The target is a P27 family phage terminase small subunit: MRKLSKKAQIKHDLLQQLEVNNLYGMHYVDLVDDYMTMVDVKNKLAREIKKKGPMIEWQNSESQKGTKANPATKEFRETNKRMTELLKMLGLKEPVIEEGTEDDDI

The starting design is a helical minibinder of 77 residues: SARERAARRRKVLLRRMRRAMRRGDLKEGEAALKEYEEVMAQFPQAVGAEEKADKAEVRVLKVFLQRMLMKRQAQQQ

The site on the target takes in helical residues S5, A8, Q9, K11, H12, L15, E19, M26, V29, D30 and D33, along with loop residues N22, Y24 and G25. It offers both nonpolar surface and charged groups, most of them acidic. The starting design cannot be placed on the target with confidence. All structures and outcomes here are computed predictions, and none has been checked by experiment.

## Round 1: R18K

R18K, in the binder's first helix, makes predicted binding stronger and is carried forward. The binder now has a defined pose, in which K18 rests against target M26 and forms a salt bridge with target D33. Both side chains are positive, so the gain may come from how lysine's shorter reach and compact charged tip fit there.

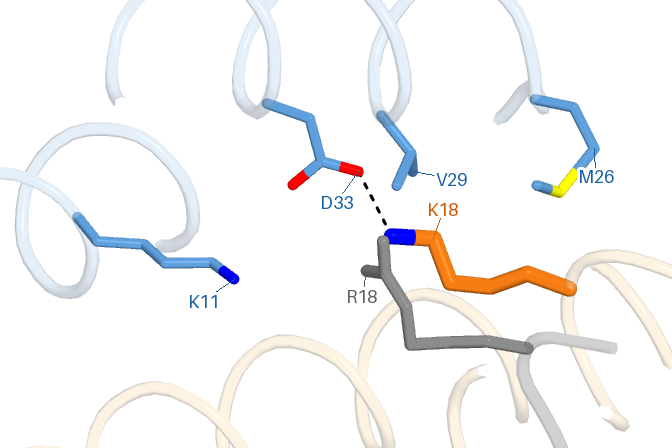
R18K beside target K11, M26, V29 and D33, with the old side chain in gray, the new one in orange and target residues in blue. The close-ups each come from a single predicted structure, whose polar contacts are dashed; a bond that most other predictions lack is treated as absent in the text.

## Round 2: R67W

The predicted effect of R67W, in the third helix, is negative, so R67 stays. The arginine lies against target Y24, whereas the tryptophan variant has no reliable pose. An aromatic ring can pair well with tyrosine, but this loop may accommodate a flexible, polar chain more easily than a rigid indole.

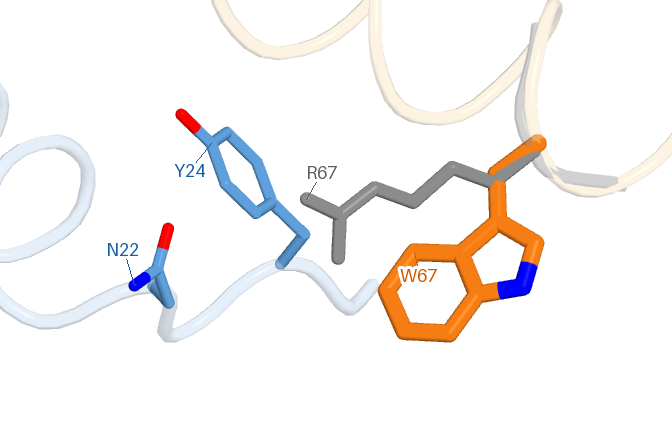
R67W near target N22 and Y24, with the variant overlaid on the earlier pose.

## Round 3: F64K

With F64K, predicted affinity falls sharply, and the replacement is dropped. Binder F64, in the third helix, covers target Y24 and G25; with lysine, the binder's placement becomes uncertain. Glycine leaves the loop backbone open to close packing, and a charged group is probably a poor substitute for a nonpolar face there.

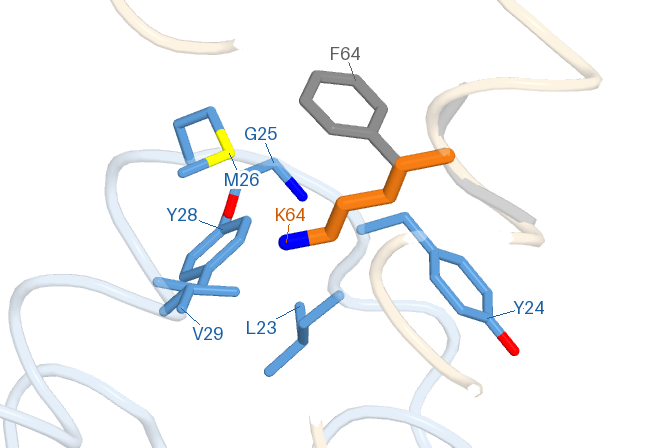
F64K overlaid on the earlier pose, among target residues including Y24, G25, M26 and V29.

## Round 4: R22Y

R22Y underperforms in silico and is set aside. From the first helix, R22 touches target M26 and makes a salt bridge with target D30. Tyrosine could offer packing surface but cannot supply the positive charge, which may be why no dependable complex emerges.

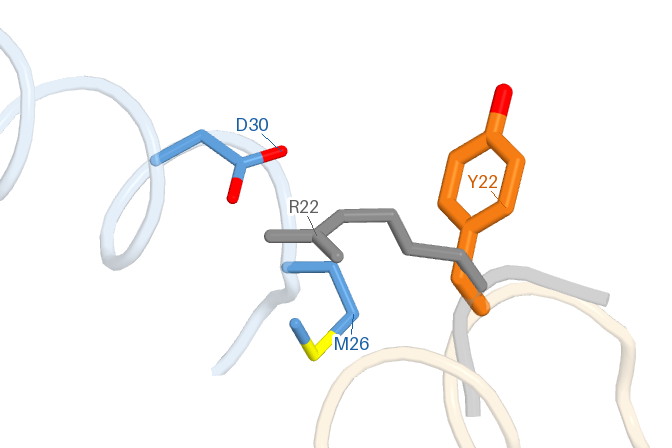
R22Y beside target M26 and D30, with the variant superimposed on the earlier pose.

## Round 5: E57D/F64A

Predicted binding is much weaker with E57D/F64A, and neither replacement is kept. Binder E57, in the third helix, pairs with target K11 and lies against L15 and V29, though it also sits near the like charge of target D33. Aspartate shortens that reach, while alanine removes the ring covering target Y24 and G25. Either loss could account for the variant's lack of a clear pose.

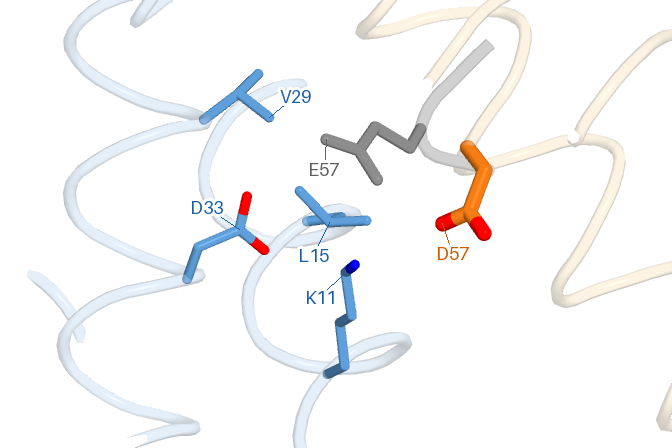
E57D with target K11, L15, V29 and D33.

## Round 6: L61F

L61F is expected to hurt, so the leucine remains. This third-helix residue contacts target M26, and with phenylalanine the binder can no longer be placed reliably. Both side chains are hydrophobic, which suggests that the ring's size or shape is the difficulty.

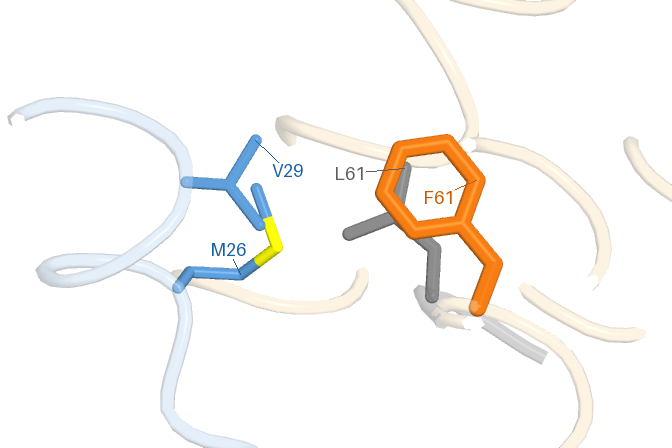
L61F with target M26 and V29.

## Round 7: F64M

Predicted affinity rises greatly with F64M, making R18K/F64M the best design so far. M64 keeps the contacts with target Y24 and G25 and also reaches target M26, perhaps because a flexible chain follows the loop more closely than a flat ring.

Elsewhere, binder A49 and R59 gain packing against target A8 and E19, respectively, while binder K52 leaves target L4 and binder L61 leaves target M26. Binder K18 also comes near the positive charge of target K11. The benefit may therefore reflect adjustments across the interface.

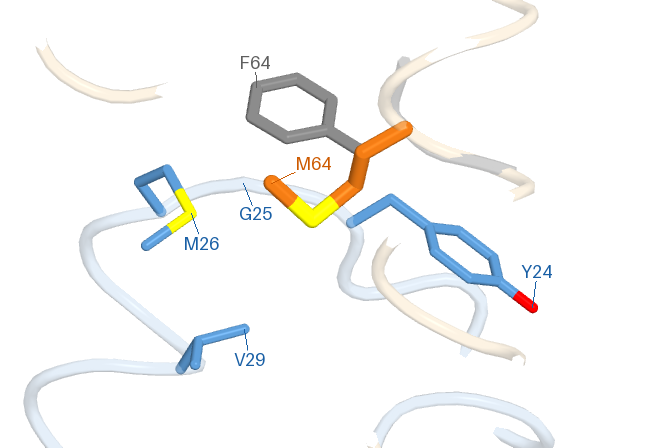
F64M with target Y24, G25, M26 and V29.

## Round 8: M64Y

M64Y has a strongly negative predicted effect, and methionine is retained. Where M64 spans target Y24, G25 and M26, tyrosine finds no lasting contact. The pose shifts, costing binder A49 its contact with target A8 and binder R67 its hydrogen bond to target N22. Since phenylalanine can occupy this spot, the added length and polarity of the hydroxyl are plausible causes.

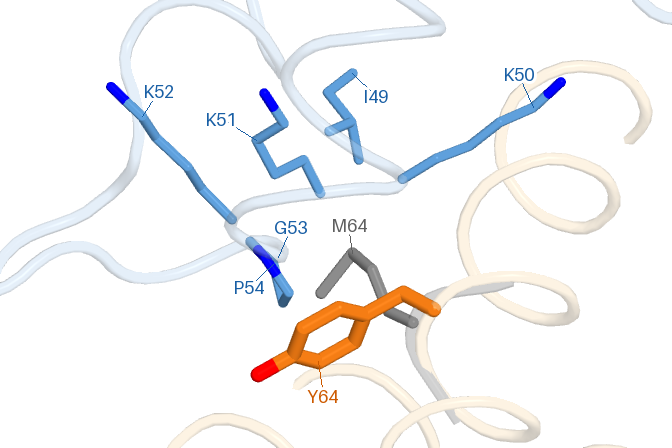
M64Y with target residues I49 through P54, the previous binder overlaid on the variant's pose.

## Round 9: A56V

A56V, in the third helix, gives weaker predicted binding and is not adopted. Alanine touches target L15, and valine keeps that contact while adding target H12 and Q16. The contacts alone do not explain the decline. Valine's branched side chain may crowd a close approach, or its lower helix propensity may offset the extra packing.

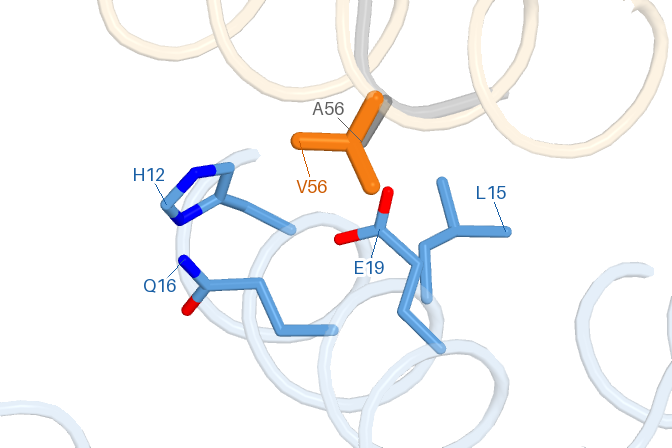
A56V with target H12, L15, Q16 and E19.

## Round 10: E50D

E50D leaves predicted affinity essentially unchanged, and the best design so far keeps E50. Either acid at this third-helix position only grazes target A8, which probably makes its length unimportant. Binder L61 regains contact with target M26, while binder A49 loses contact with target A8.

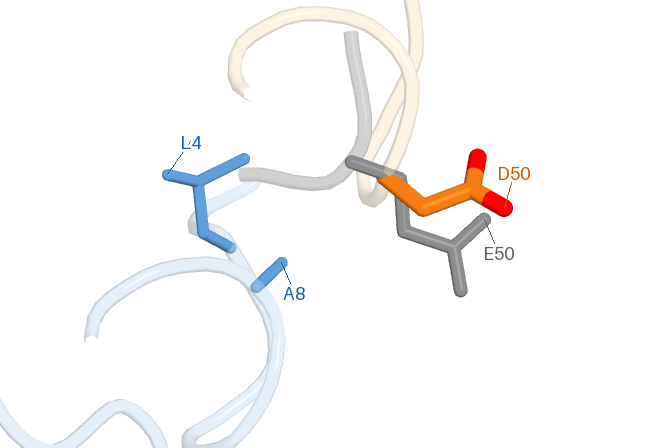
E50D with target L4 and A8.

## Round 11: K52L

K52L underperforms by a wide margin in silico and is discarded. K52, in the third helix, lies against target H12, but the leucine meets target T37 in a different binding arrangement. Exchanging a charged tip for a hydrophobic one may favor a competing surface over the original site.

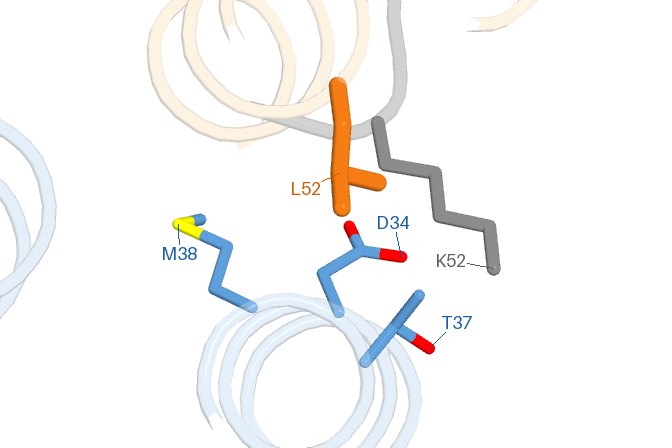
K52L with target D34, T37 and M38, the previous binder overlaid on the variant's pose.

## Round 12: R22I

R22I is expected to hurt badly, so arginine stays. The variant has no convincing pose, and isoleucine cannot reproduce R22's combination of packing against target M26 and pairing with target D30. Together with R22Y, this suggests that a long, positive side chain matters more here than hydrophobic bulk.

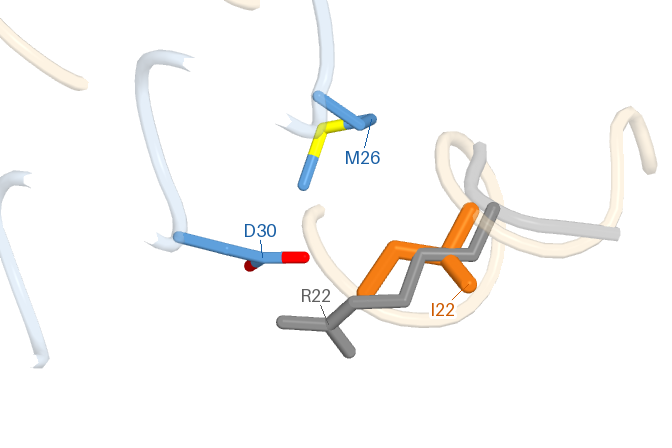
R22I beside target M26 and D30, with the variant overlaid on the earlier pose.

## Round 13: M64R

Predicted binding becomes far weaker with M64R, which is not kept. Methionine's fit over target Y24, G25 and M26 gives way to an unresolved pose. As with lysine, a long, flexible chain seems insufficient at this position when it ends in a charge that is costly to remove from water.

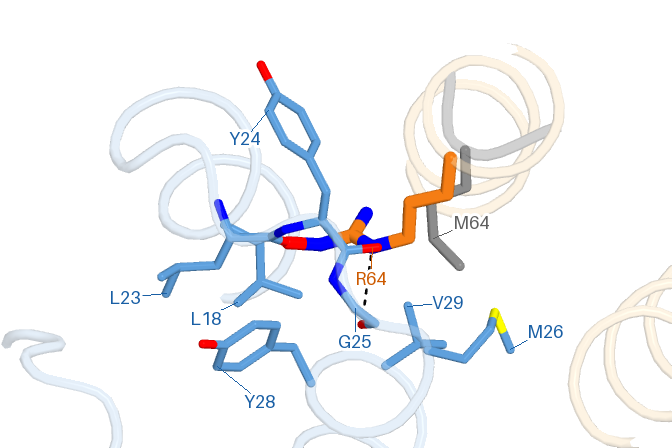
M64R among target residues including Y24, G25, M26 and V29.

## Round 14: Y36L/M64I

Y36L/M64I outperforms the best design so far in silico, and both replacements are carried forward alongside R18K. Binder position 36, in the second helix, makes no persistent target contact as either tyrosine or leucine. I64 covers target Y24, G25 and M26, just as methionine does.

Binder L61 now meets target M26 and V29, and binder A49 adds target Q9. Packing is lost between binder R22 and target M26, binder A53 and target K11, and binder R59 and target E19, although both arginines keep their salt bridges. Isoleucine may seat the third helix better, or L36 may act through the binder's own fold; the paired change cannot separate these possibilities.

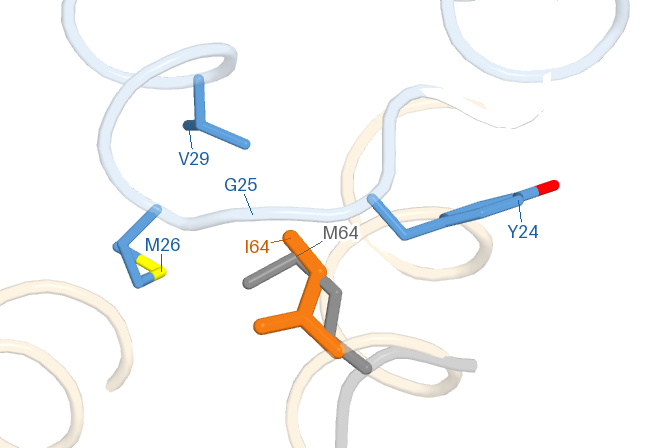
M64I with target Y24, G25, M26 and V29.

## Round 15: K52V/A56L

Predicted affinity falls steeply with K52V/A56L, and the pair is dropped. Binder K52 and A56 contact target H12 and L15, respectively. The variant docks differently, with V52 on target M38 and V41, and L56 on target D34, M38 and L86. Neither replacement can be blamed alone, but the result agrees with the single replacements at these positions, where greater hydrophobicity also appears unhelpful.

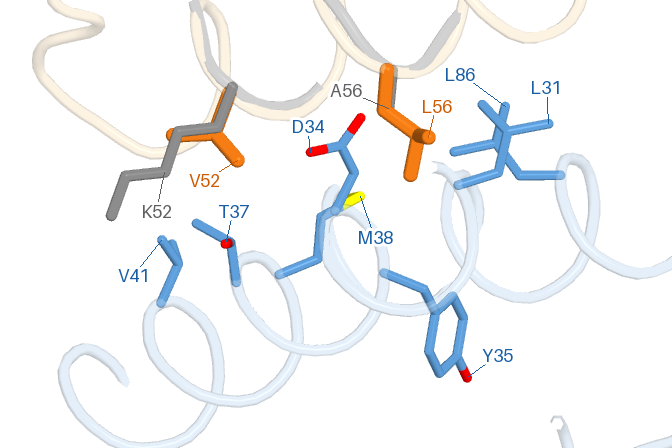
K52V/A56L with target residues including D34, M38, V41 and L86, the previous binder overlaid on the variant's pose.

## Round 16: R59K/I64A

The predicted effect of R59K/I64A is strongly negative, so R59 and I64 remain. R59, in the third helix, forms a salt bridge with target E19, and I64 covers target Y24 through M26. Neither new residue holds a stable contact, and the shifted pose also takes binder V60 off target E19 and Y24. Lysine may fall short of the acid, and alanine may leave the loop uncovered, but their shares of the loss are unknown.

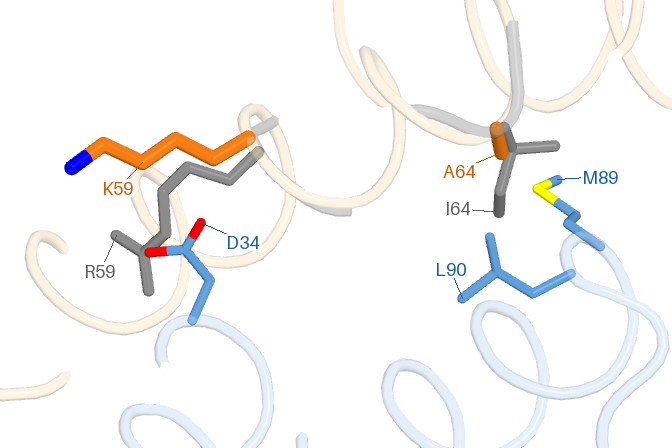
R59K/I64A with target D34, M89 and L90, the previous binder overlaid on the variant's pose.

## Round 17: V60N

V60N makes predicted binding much weaker and is set aside. From the third helix, V60 nestles against target E19 and Y24, whereas the asparagine variant has no well-defined placement. A polar amide probably suits this packing role poorly, and asparagine is also an unfavorable residue within a helix.

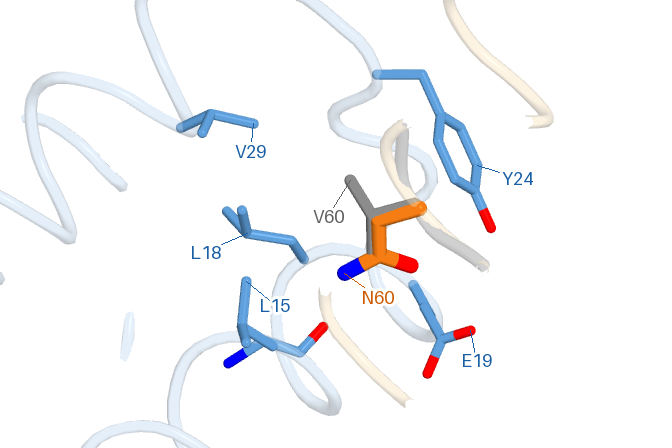
V60N overlaid on the earlier pose, with target L15, L18, E19, Y24 and V29.

## The resulting design and the target's preferences

The best design overall is R18K/Y36L/F64I, from round 14, with a confidently modelled interface and far stronger predicted binding than the start.

Its sequence is: SARERAARRRKVLLRRMKRAMRRGDLKEGEAALKELEEVMAQFPQAVGAEEKADKAEVRVLKVILQRMLMKRQAQQQ

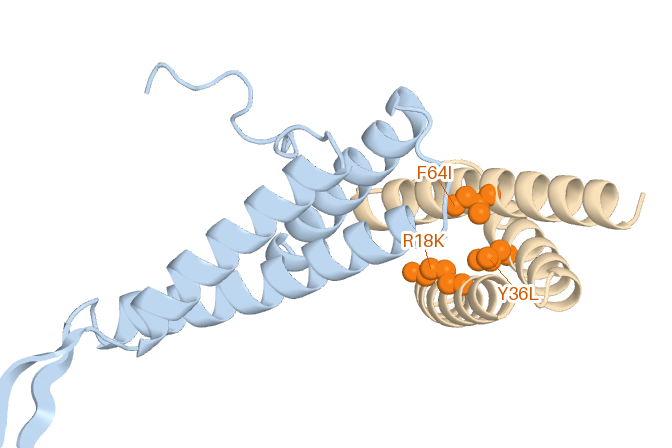
The whole final complex, with the target in pale blue, the binder in pale orange and side chains that differ from the start as orange spheres.

The predictions favor a binder whose third helix lays nonpolar side chains over target L15, Y24, G25, M26 and V29. Binder position 64 does best with a medium-sized hydrophobic residue: methionine, or isoleucine as seen together with L36. Valine suits position 60, leucine position 61 and alanine position 56. Binder V63 and M21 add contacts with target Y24 and M26, and A49 and A53 sit against target A8, Q9 and H12, though these binder positions are not varied.

Around that patch, the predictions favor long, positive side chains. Binder K18, R22 and R59 pair with target D33, D30 and E19, respectively. Binder K52 rests on target H12, and R67 lies against target Y24 while hydrogen bonding to target N22. Binder E57 supplies the opposite charge for target K11, although its importance, like that of R59, is probed only in a paired replacement.

The models disfavor a positive charge or tyrosine at binder position 64, and probably alanine as well. They also weigh against asparagine at 60, aromatic bulk at 61 or 67, larger side chains at 56, and hydrophobic replacements for the charges at 22 and 52. A well-fitted nonpolar center with complementary charges around it is expected to serve this target better than added hydrophobic bulk.